Q: What is the target?

A: A DinB family protein from Streptomyces aurantiacus, or possibly one domain of it.

Q: The target sequence is: MPTWSGHSGPGRVPDAARHGRVHPLIAHPRSIRGGRNARSTLALKCAGLDDTQARRTAVVPSSMTMIGLGQHLAEIERNWFSRVFAGEDVALLFGDHGGFGFTLDPDRTLQEALATWQTEVERSRELIADAPLDAPGRLSQENATVLGKDSEFLRWILLHMIEEYARHNGHADLIREAVDGVTGA
The starting binder, a nanobody, is: QVQLQESGGGLVQPGGSLRLSCAASGRTFRFFRMGWFRQAPGKGREFVASISWSGGNTDYTDSVKGRFTISRDNAKNTMYLQMNNLKPEDTATYYCARIKPYKRDLTEESVDHWGQGTQVTVSS

This is the structural model for those sequences.
């Protein structure tokens, strides 16, 4: 089973010279800190599914499921805000063999996965609420080697989370359509 | 919005023990690293101990290692400092502190909220 990491590859490291235009929704302080639109979209795409539907690998040959996406985004939240930003040495939510959230526990429900994700979102919001955008997080030794630096600013972390949610909300759109025909962005 | 209240200070003989408590208001206690600082007369506040939000990582200033134990109960929004084998140099006002998540050096600048303080006096 492949392990999915929430960080970009070596060529995606932001630097100070990358001050190009920022999309207006991304630049708004409340939108950046809260991640409200992207996070709400995930919850909306899960609404109305039962657990059989949420466990379905509906977009062949992908093994992604709606439950797995929720769990994966919970791990991404924990990694970037609790570990990187806040420096906490906390365990993976779904264990060392949990595929960074994509490997499903047979008994895990969609509601339980979403509750775990919401708890991580709440923690992320509290941790950053009063932090300046140039507050540094500490990268793991592995990520520091790959990215060529030992820290990332909160600003970059927030942009990376927008990228993660945009990508995975796109995955959720396709899974939902394949599962029950519901469409929409 | 965050309020921190210390208790458990007092007068104790050298070699004695005290347990300090810090009651926190609000649910954000469980998300933050917390710590104890102390201030002796005529000095600045110095770091004593810290504990991660999960309780898994603790730090201590060298002079208290092996004698002091920091702990937390997130369900009760309470942090503790068990102080054993107290010495006269431990005499100070002890402050509960919430530590900014992005700060790595444990100085007064790393704290965003302080308690009122509780006096610990170690004297024969």
């Amino acid at each position: 089973m492949p392990t999915w990491s929430g960080h970009s590859g070596p060529g995606r490291v932001p630097d100070a010279a990358r001050h190009g235009r920022v999309h207006p929704l991304i630049a708004h302080p409340r939108s950046i800190r809260g991640g409200r639109n992207a996070r709400s979209t995930l919850a909306l795409k899960c609404a109305g599914l039962d657990d059989t539907q949420a466990r379905r690998t509906a977009v062949v040959p992908s093994s992604m499921t709606m439950i797995g996406l929720g769990q994966h985004l919970a791990e991404i939240e924990r990694n970037w805000f609790s570990r990187v930003f806040a420096g906490e040495d906390v365990a993976l939510l779904f264990g060392d063999h949990g595929g960074f959230g994509f490997t499903l526990d047979p008994d895990r429900t969609l509601q339980e996965a979403l509750a775990t994700w919401q708890t991580e979102v709440e923690r992320s919001r509290e941790l950053i609420a009063d932090a300046p955008l140039d507050a540094p997080g500490r990268l793991s030794q592995e990520n520091a080697t790959v990215l060529g630096k030992d820290s990332e600013f909160l600003r970059w972390i927030l942009l990376h989370m927008i990228e993660e949610y945009a990508r995975h909300n796109g995955h959720a759109d396709l899974i939902r359509e394949a599962v029950d025909g519901v469409t929409g962005a | 919005q965050v309020q921190l209240q210390e208790s458990g200070g007092g007068l104790v003989q050298p070699g004695g023990s005290l347990r300090l408590s810090c009651a926190a208001s609000g649910r954000t206690f469980r998300f933050f690293r917390m710590g104890w600082f102390r201030q002796a007369p005529g000095k600045g506040r110095e770091f004593v101990a810290s504990i991660s939000w999960s309780g898994g990582n603790t730090d201590y200033t060298d002079s208290v290692k092996g004698r002091f134990t920091i702990s937390r109960d997130n369900a009760k929004n309470t942090m503790y400092l068990q102080m054993n084998n107290l010495k006269p140099e431990d005499t100070a006002t002890y402050y509960c502190a919430r530590i900014k998540p992005y700060k790595r050096d444990l100085t007064e600048e790393s704290v965003d909220h302080w308690g009122q303080g509780t006096q610990v006096t170690v004297s024969s």
Where does it sit, numbering each chain sequentially rather than by an antibody scheme?

A: On target helices and loops, where hydrophobic F85, A86 and L127 lie among charged E88, E122, R123, E126 and R138. All structures and binding effects here are computed, not measured.

Q: Does the R27K, S54Y, Y102I variant bind less well than the starting parent sequence?

A: Yes, far less well in the prediction, with no reliable pose. In the parent, R27 in CDR1 forms a salt bridge with target E122, S54 in CDR2 grazes target E88 and V90, and Y102 in CDR3 rests against target F85, A131, P132 and A135. Isoleucine may cover that patch poorly, but the mutations cannot be separated.

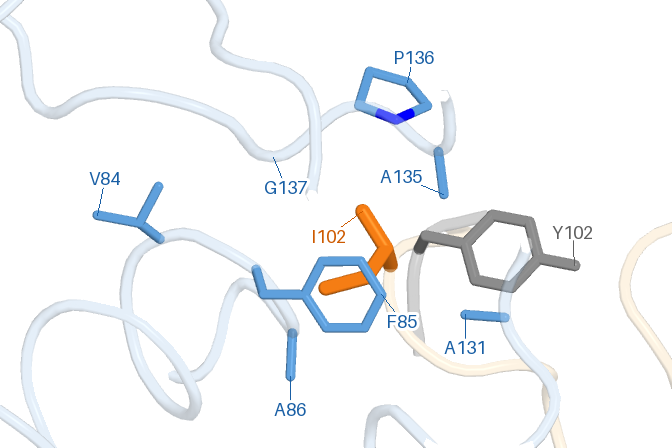
Y102I on the parent's pose near target F85, A131 and A135, with the old side chain gray, the new one orange and target residues blue. Dashes in these pictures mark polar contacts in a single prediction; the text goes by what most predictions agree on, which may be fewer bonds.

Q: What's the binding verdict on F31R, I99L and K100R?

A: Unfavorable: much weaker predicted binding, and no dependable placement. Binder I99 and K100 have no lasting target contact, while F31 in CDR1 lies against target E122, R123 and E126. Arginine could suit the glutamates, but it removes a ring and may repel R123.

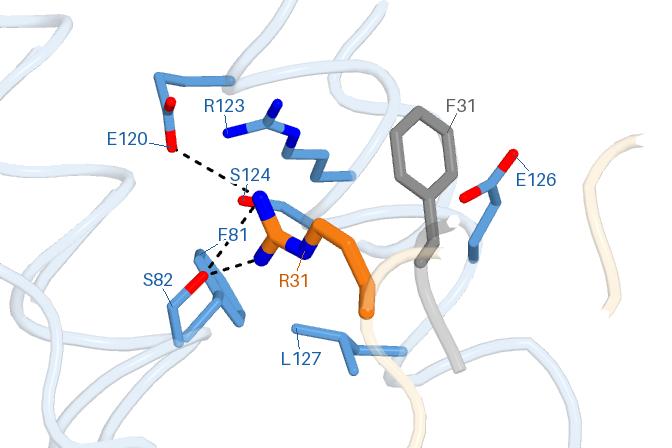
F31R near target R123, E126 and L127.

Q: Do R27N, F31D and S52R disrupt association with the target?

A: Yes, severely, in a prediction that settles on no pose. Asparagine cannot keep the salt bridge to target E122, and aspartate brings negative charge toward E122 and E126. Binder S52 only brushes target E88, so arginine there may be crowded.

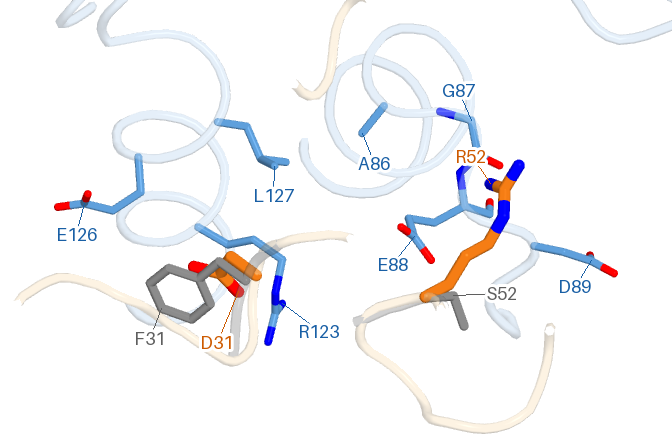
F31D and S52R on the parent's pose near target E88, R123 and E126.

Q: Are F31Y and S54D gain-of-affinity mutations?

A: Yes, predicted affinity improves, and this becomes the parent sequence. Binder Y31 keeps the ring's contacts and adds a hydrogen bond to target E122, a plausible source of the gain, while D54 holds no lasting contact. Elsewhere, binder R98 gains a salt bridge to target D130, and W53 loses a backbone hydrogen bond to target E88.

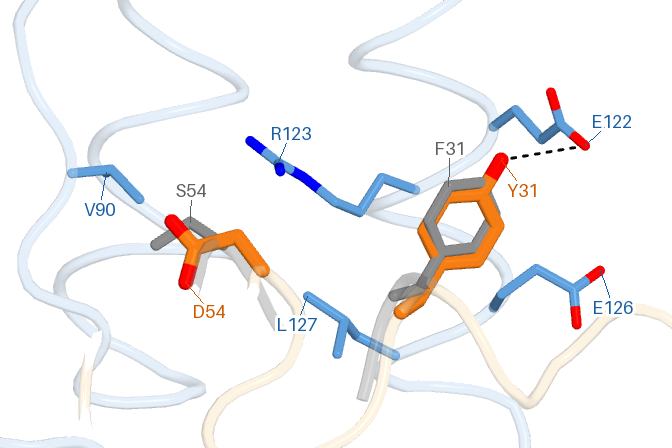
F31Y and S54D with target V90, E122, R123 and E126.

Q: Do P101M and R104Q favor binding or disfavor it?

A: They strongly disfavor it in the model, which finds no convincing pose. In CDR3, P101 nestles against target F85, A86 and L127, whereas R104 now only skims the surface. Methionine is hydrophobic too, so proline's compact shape or backbone rigidity may matter.

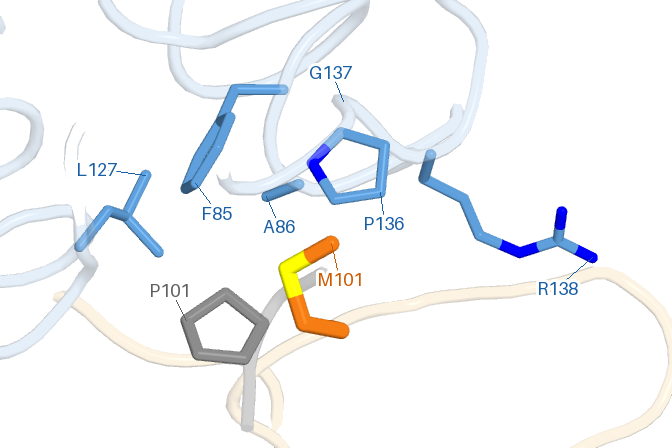
P101M near target F85, A86 and L127.

Q: Does the R27T, P101Q variant bind less well than the parent sequence?

A: Yes, predicted binding drops sharply and the placement is uncertain. Binder R27 no longer holds a contact in this parent, so suspicion falls on putting polar glutamine against the hydrophobic patch that proline covers.

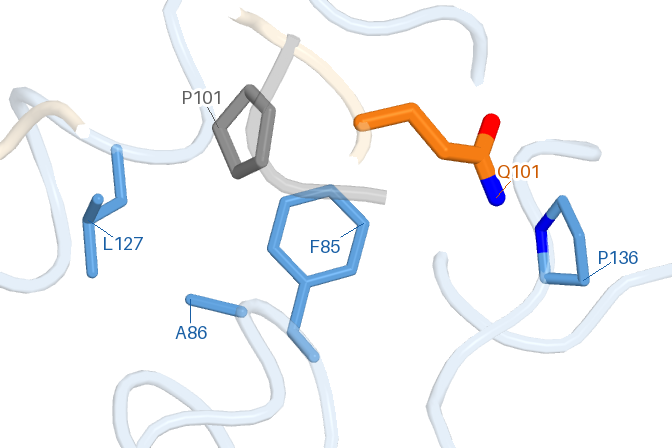
P101Q on the parent's pose near target F85, A86 and L127.

Q: What's the verdict on R33Y, R98T and Y102F?

A: Much weaker computed binding, without a trustworthy pose. Binder R33 only grazes target A86, but threonine cannot keep R98's salt bridge to target D130. Phenylalanine retains the ring at 102, and this variant cannot show whether the missing hydroxyl matters.

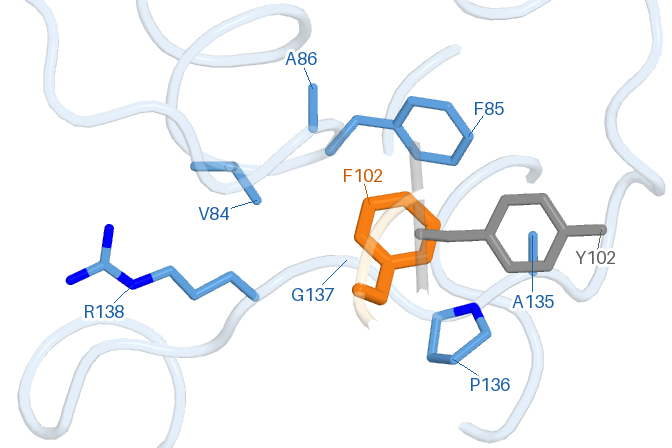
Y102F on the parent's pose near target F85, A135 and P136.

Q: Do Y31F and Y102V disrupt association?

A: Yes, predicted association suffers badly, and no firm pose emerges. Y31F removes the hydroxyl that bonds to target E122, but the starting design docks with phenylalanine there. That points toward valine, probably too small for the patch around target F85 and P132.

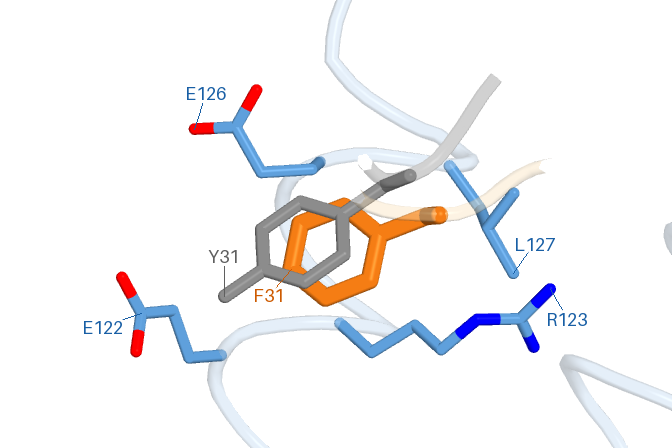
Y31F near target E122, R123 and E126.

Q: Do R30K and N57S bring a gain in affinity?

A: No, predicted affinity is about the same, and the parent stays. Neither position, in CDR1 and CDR2 respectively, keeps contact with the target before or after, which likely explains the tolerance.

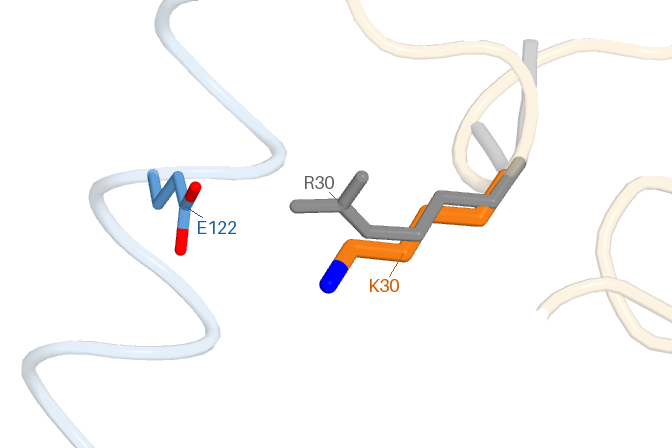
R30K with target E122.

Q: Do F32N, R104M and H113N favor binding or disfavor it?

A: They heavily disfavor it, by a prediction that leaves the pose unresolved. Binder R104 and H113 make only glancing contacts, while F32 in CDR1 leans on target E126 and L127. Small, polar asparagine probably cannot replace that ring against the leucine.

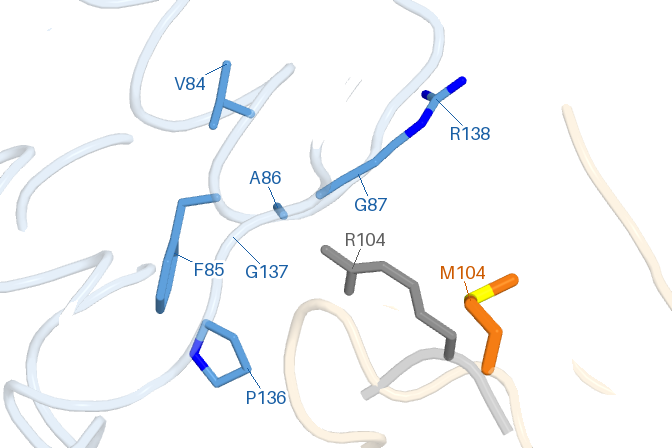
R104M on the parent's pose near target F85, P136 and R138.

Q: Does the R30P, W53R, R104K variant bind less well than the parent sequence?

A: Yes, far less well as modelled, with no credible placement. Binder W53 in CDR2 lies against target E88, V90 and R123, where arginine might be repelled by R123. Proline at the noncontacting position 30 could distort CDR1, while lysine keeps the charge at 104.

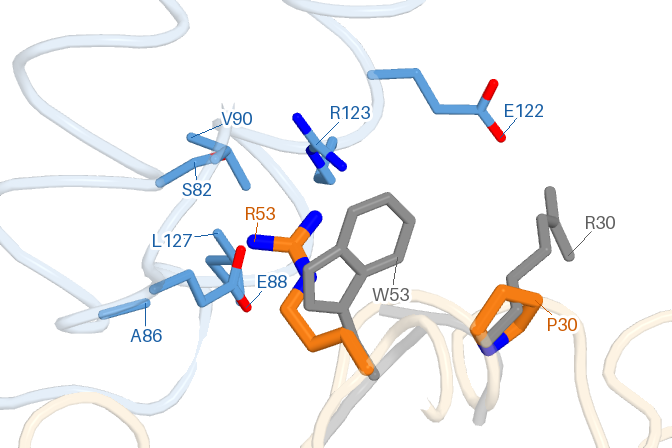
W53R and R30P on the parent's pose near target E88, V90 and R123.

Q: What's the binding verdict on R30H and P101G?

A: Unfavorable: predicted binding is much weaker, and no pose is reliable. Binder R30 has no lasting contact. Glycine is the likelier cause, since it removes the ring touching target F85, A86 and L127 and loosens the backbone.

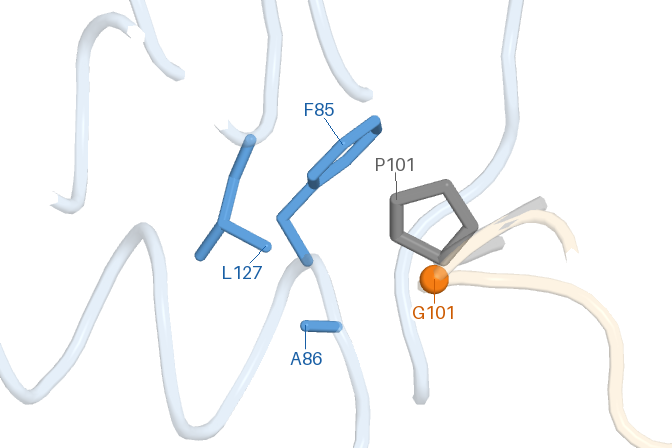
P101G on the parent's pose near target F85, A86 and L127.

Q: Do R27Y, W53G and R104I disrupt association?

A: No, they are predicted to promote it, and this becomes the parent sequence. Binder G53 gives up tryptophan's packing but makes a backbone hydrogen bond to target E88. Y27 brushes target E126, and I104 has no lasting contact. Binder T28 gains hydrogen bonds to target E126, though Y31 loses touch with target E122 and R33 nears the like-charged target R138. Removing bulk may let the loops settle differently, but no mutation can take sole credit.

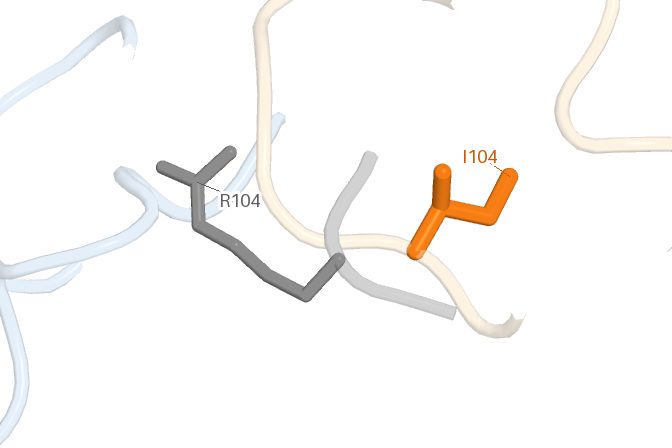
R104I, with the parent laid onto the variant's pose and no target residue close enough to draw.

Q: Are Y27F, R33K and Y102E gain-of-affinity mutations?

A: No, they greatly reduce predicted affinity, and the pose changes. Binder positions 27 and 33 lose their contacts with target E126 and R138. Glutamate at 102 leaves the hydrophobic patch, forming a salt bridge with target R155 and a backbone hydrogen bond to the like-charged D134. These apparently cannot make up for the lost packing.

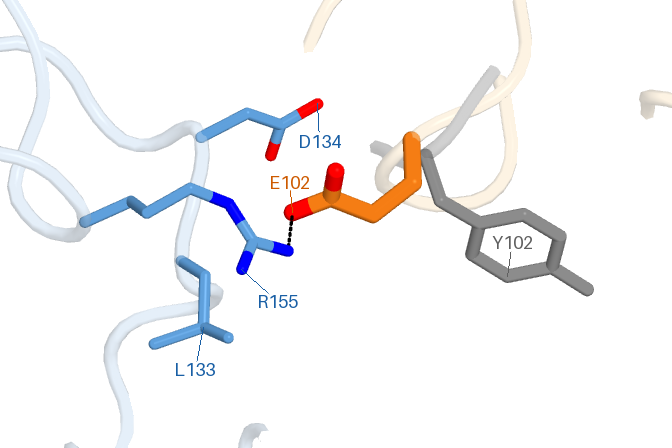
Y102E near target L133, D134 and R155, with the parent laid onto the variant's pose.

Q: Do D54E and D112S favor binding or disfavor it?

A: They favor it in the prediction, and both join the parent sequence. Binder E54 keeps aspartate's backbone hydrogen bond to target E88, despite their like charges. Its longer side chain also settles against target E88 and V90 and forms a salt bridge with R123. Position 112 has no lasting contact either way, so the extra reach is the likelier explanation.

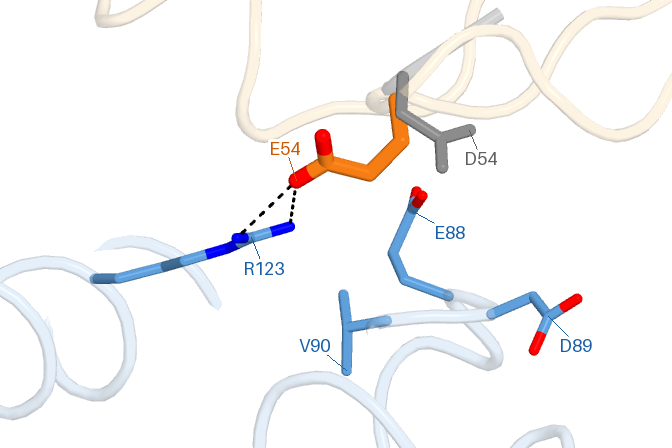
D54E near target E88, V90 and R123.

Q: Does the P101V, Y102D variant bind less well than the parent sequence?

A: Yes, predicted binding is far weaker, with no settled pose. Valine lacks proline's backbone constraint, and aspartate puts a charge where tyrosine covers target F85, A131, P132 and A135. Either could unseat CDR3.

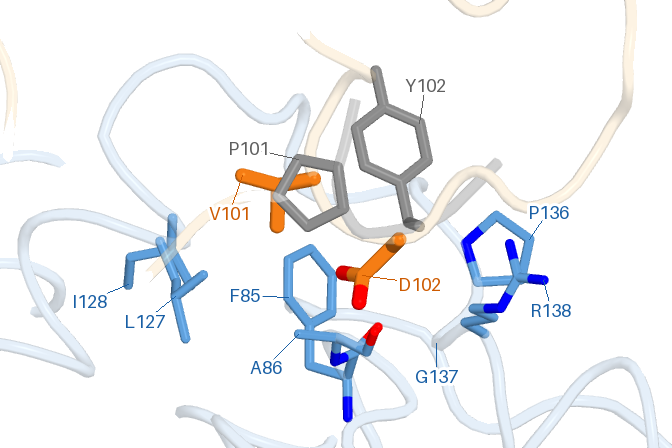
Y102D and P101V on the parent's pose near target F85, A86 and L127.

Q: What's the verdict on F32T, E54W and P101I?

A: Much weaker expected binding, and no dependable pose. Tryptophan forfeits the salt bridge to target R123, while the other mutations replace the rings touching target L127. Their separate costs are unknown.

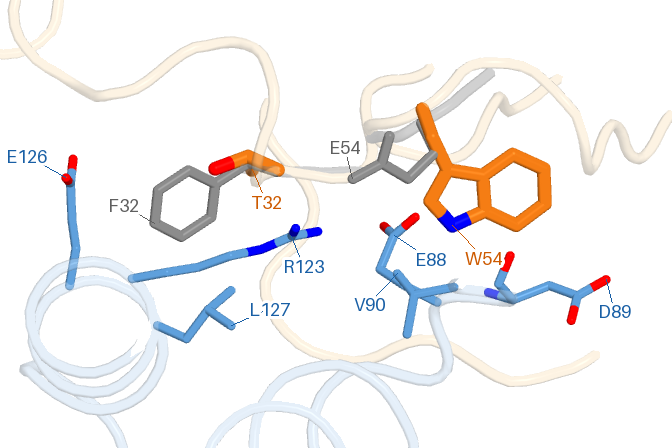
E54W and F32T on the parent's pose near target E88, R123 and L127.

Q: Which design is best overall?

A: The one carrying R27Y, F31Y, W53G, S54E, R104I and D112S relative to the start. Its predicted binding is far better, with a confidently modelled interface in which I104 now rests against target R138 and Q141. Its sequence is: QVQLQESGGGLVQPGGSLRLSCAASGYTFRYFRMGWFRQAPGKGREFVASISGEGGNTDYTDSVKGRFTISRDNAKNTMYLQMNNLKPEDTATYYCARIKPYKIDLTEESVSHWGQGTQVTVSS

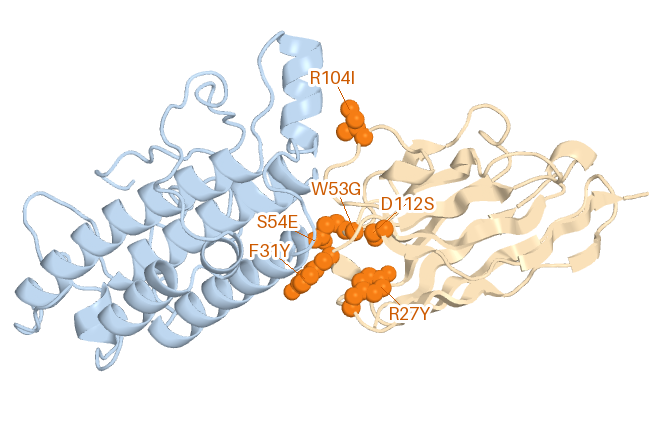
The final complex, with the target pale blue, the binder pale orange and side chains that differ from the start as orange spheres.

Q: What does this target want from a binder?

A: The predictions favor rings over its hydrophobic surface: binder P101 against target F85, A86 and L127, Y102 against F85, A131, P132 and A135, and F32 against E126 and L127. Every variant replacing one of these fares much worse, though always alongside other mutations.

Around the charged edge, they favor an aromatic residue at binder position 31 against target R123 and E126, threonine at 28 bonding to E126, and glutamate at 54 reaching R123. Glycine at 53 can bond to target E88 through its backbone, and positions 27 and 104 need not be arginine. With the same caution about combined mutations, they argue against charge at 31 or 102, bulky aromatics at 54, small polar residues at 32, and replacing proline at 101.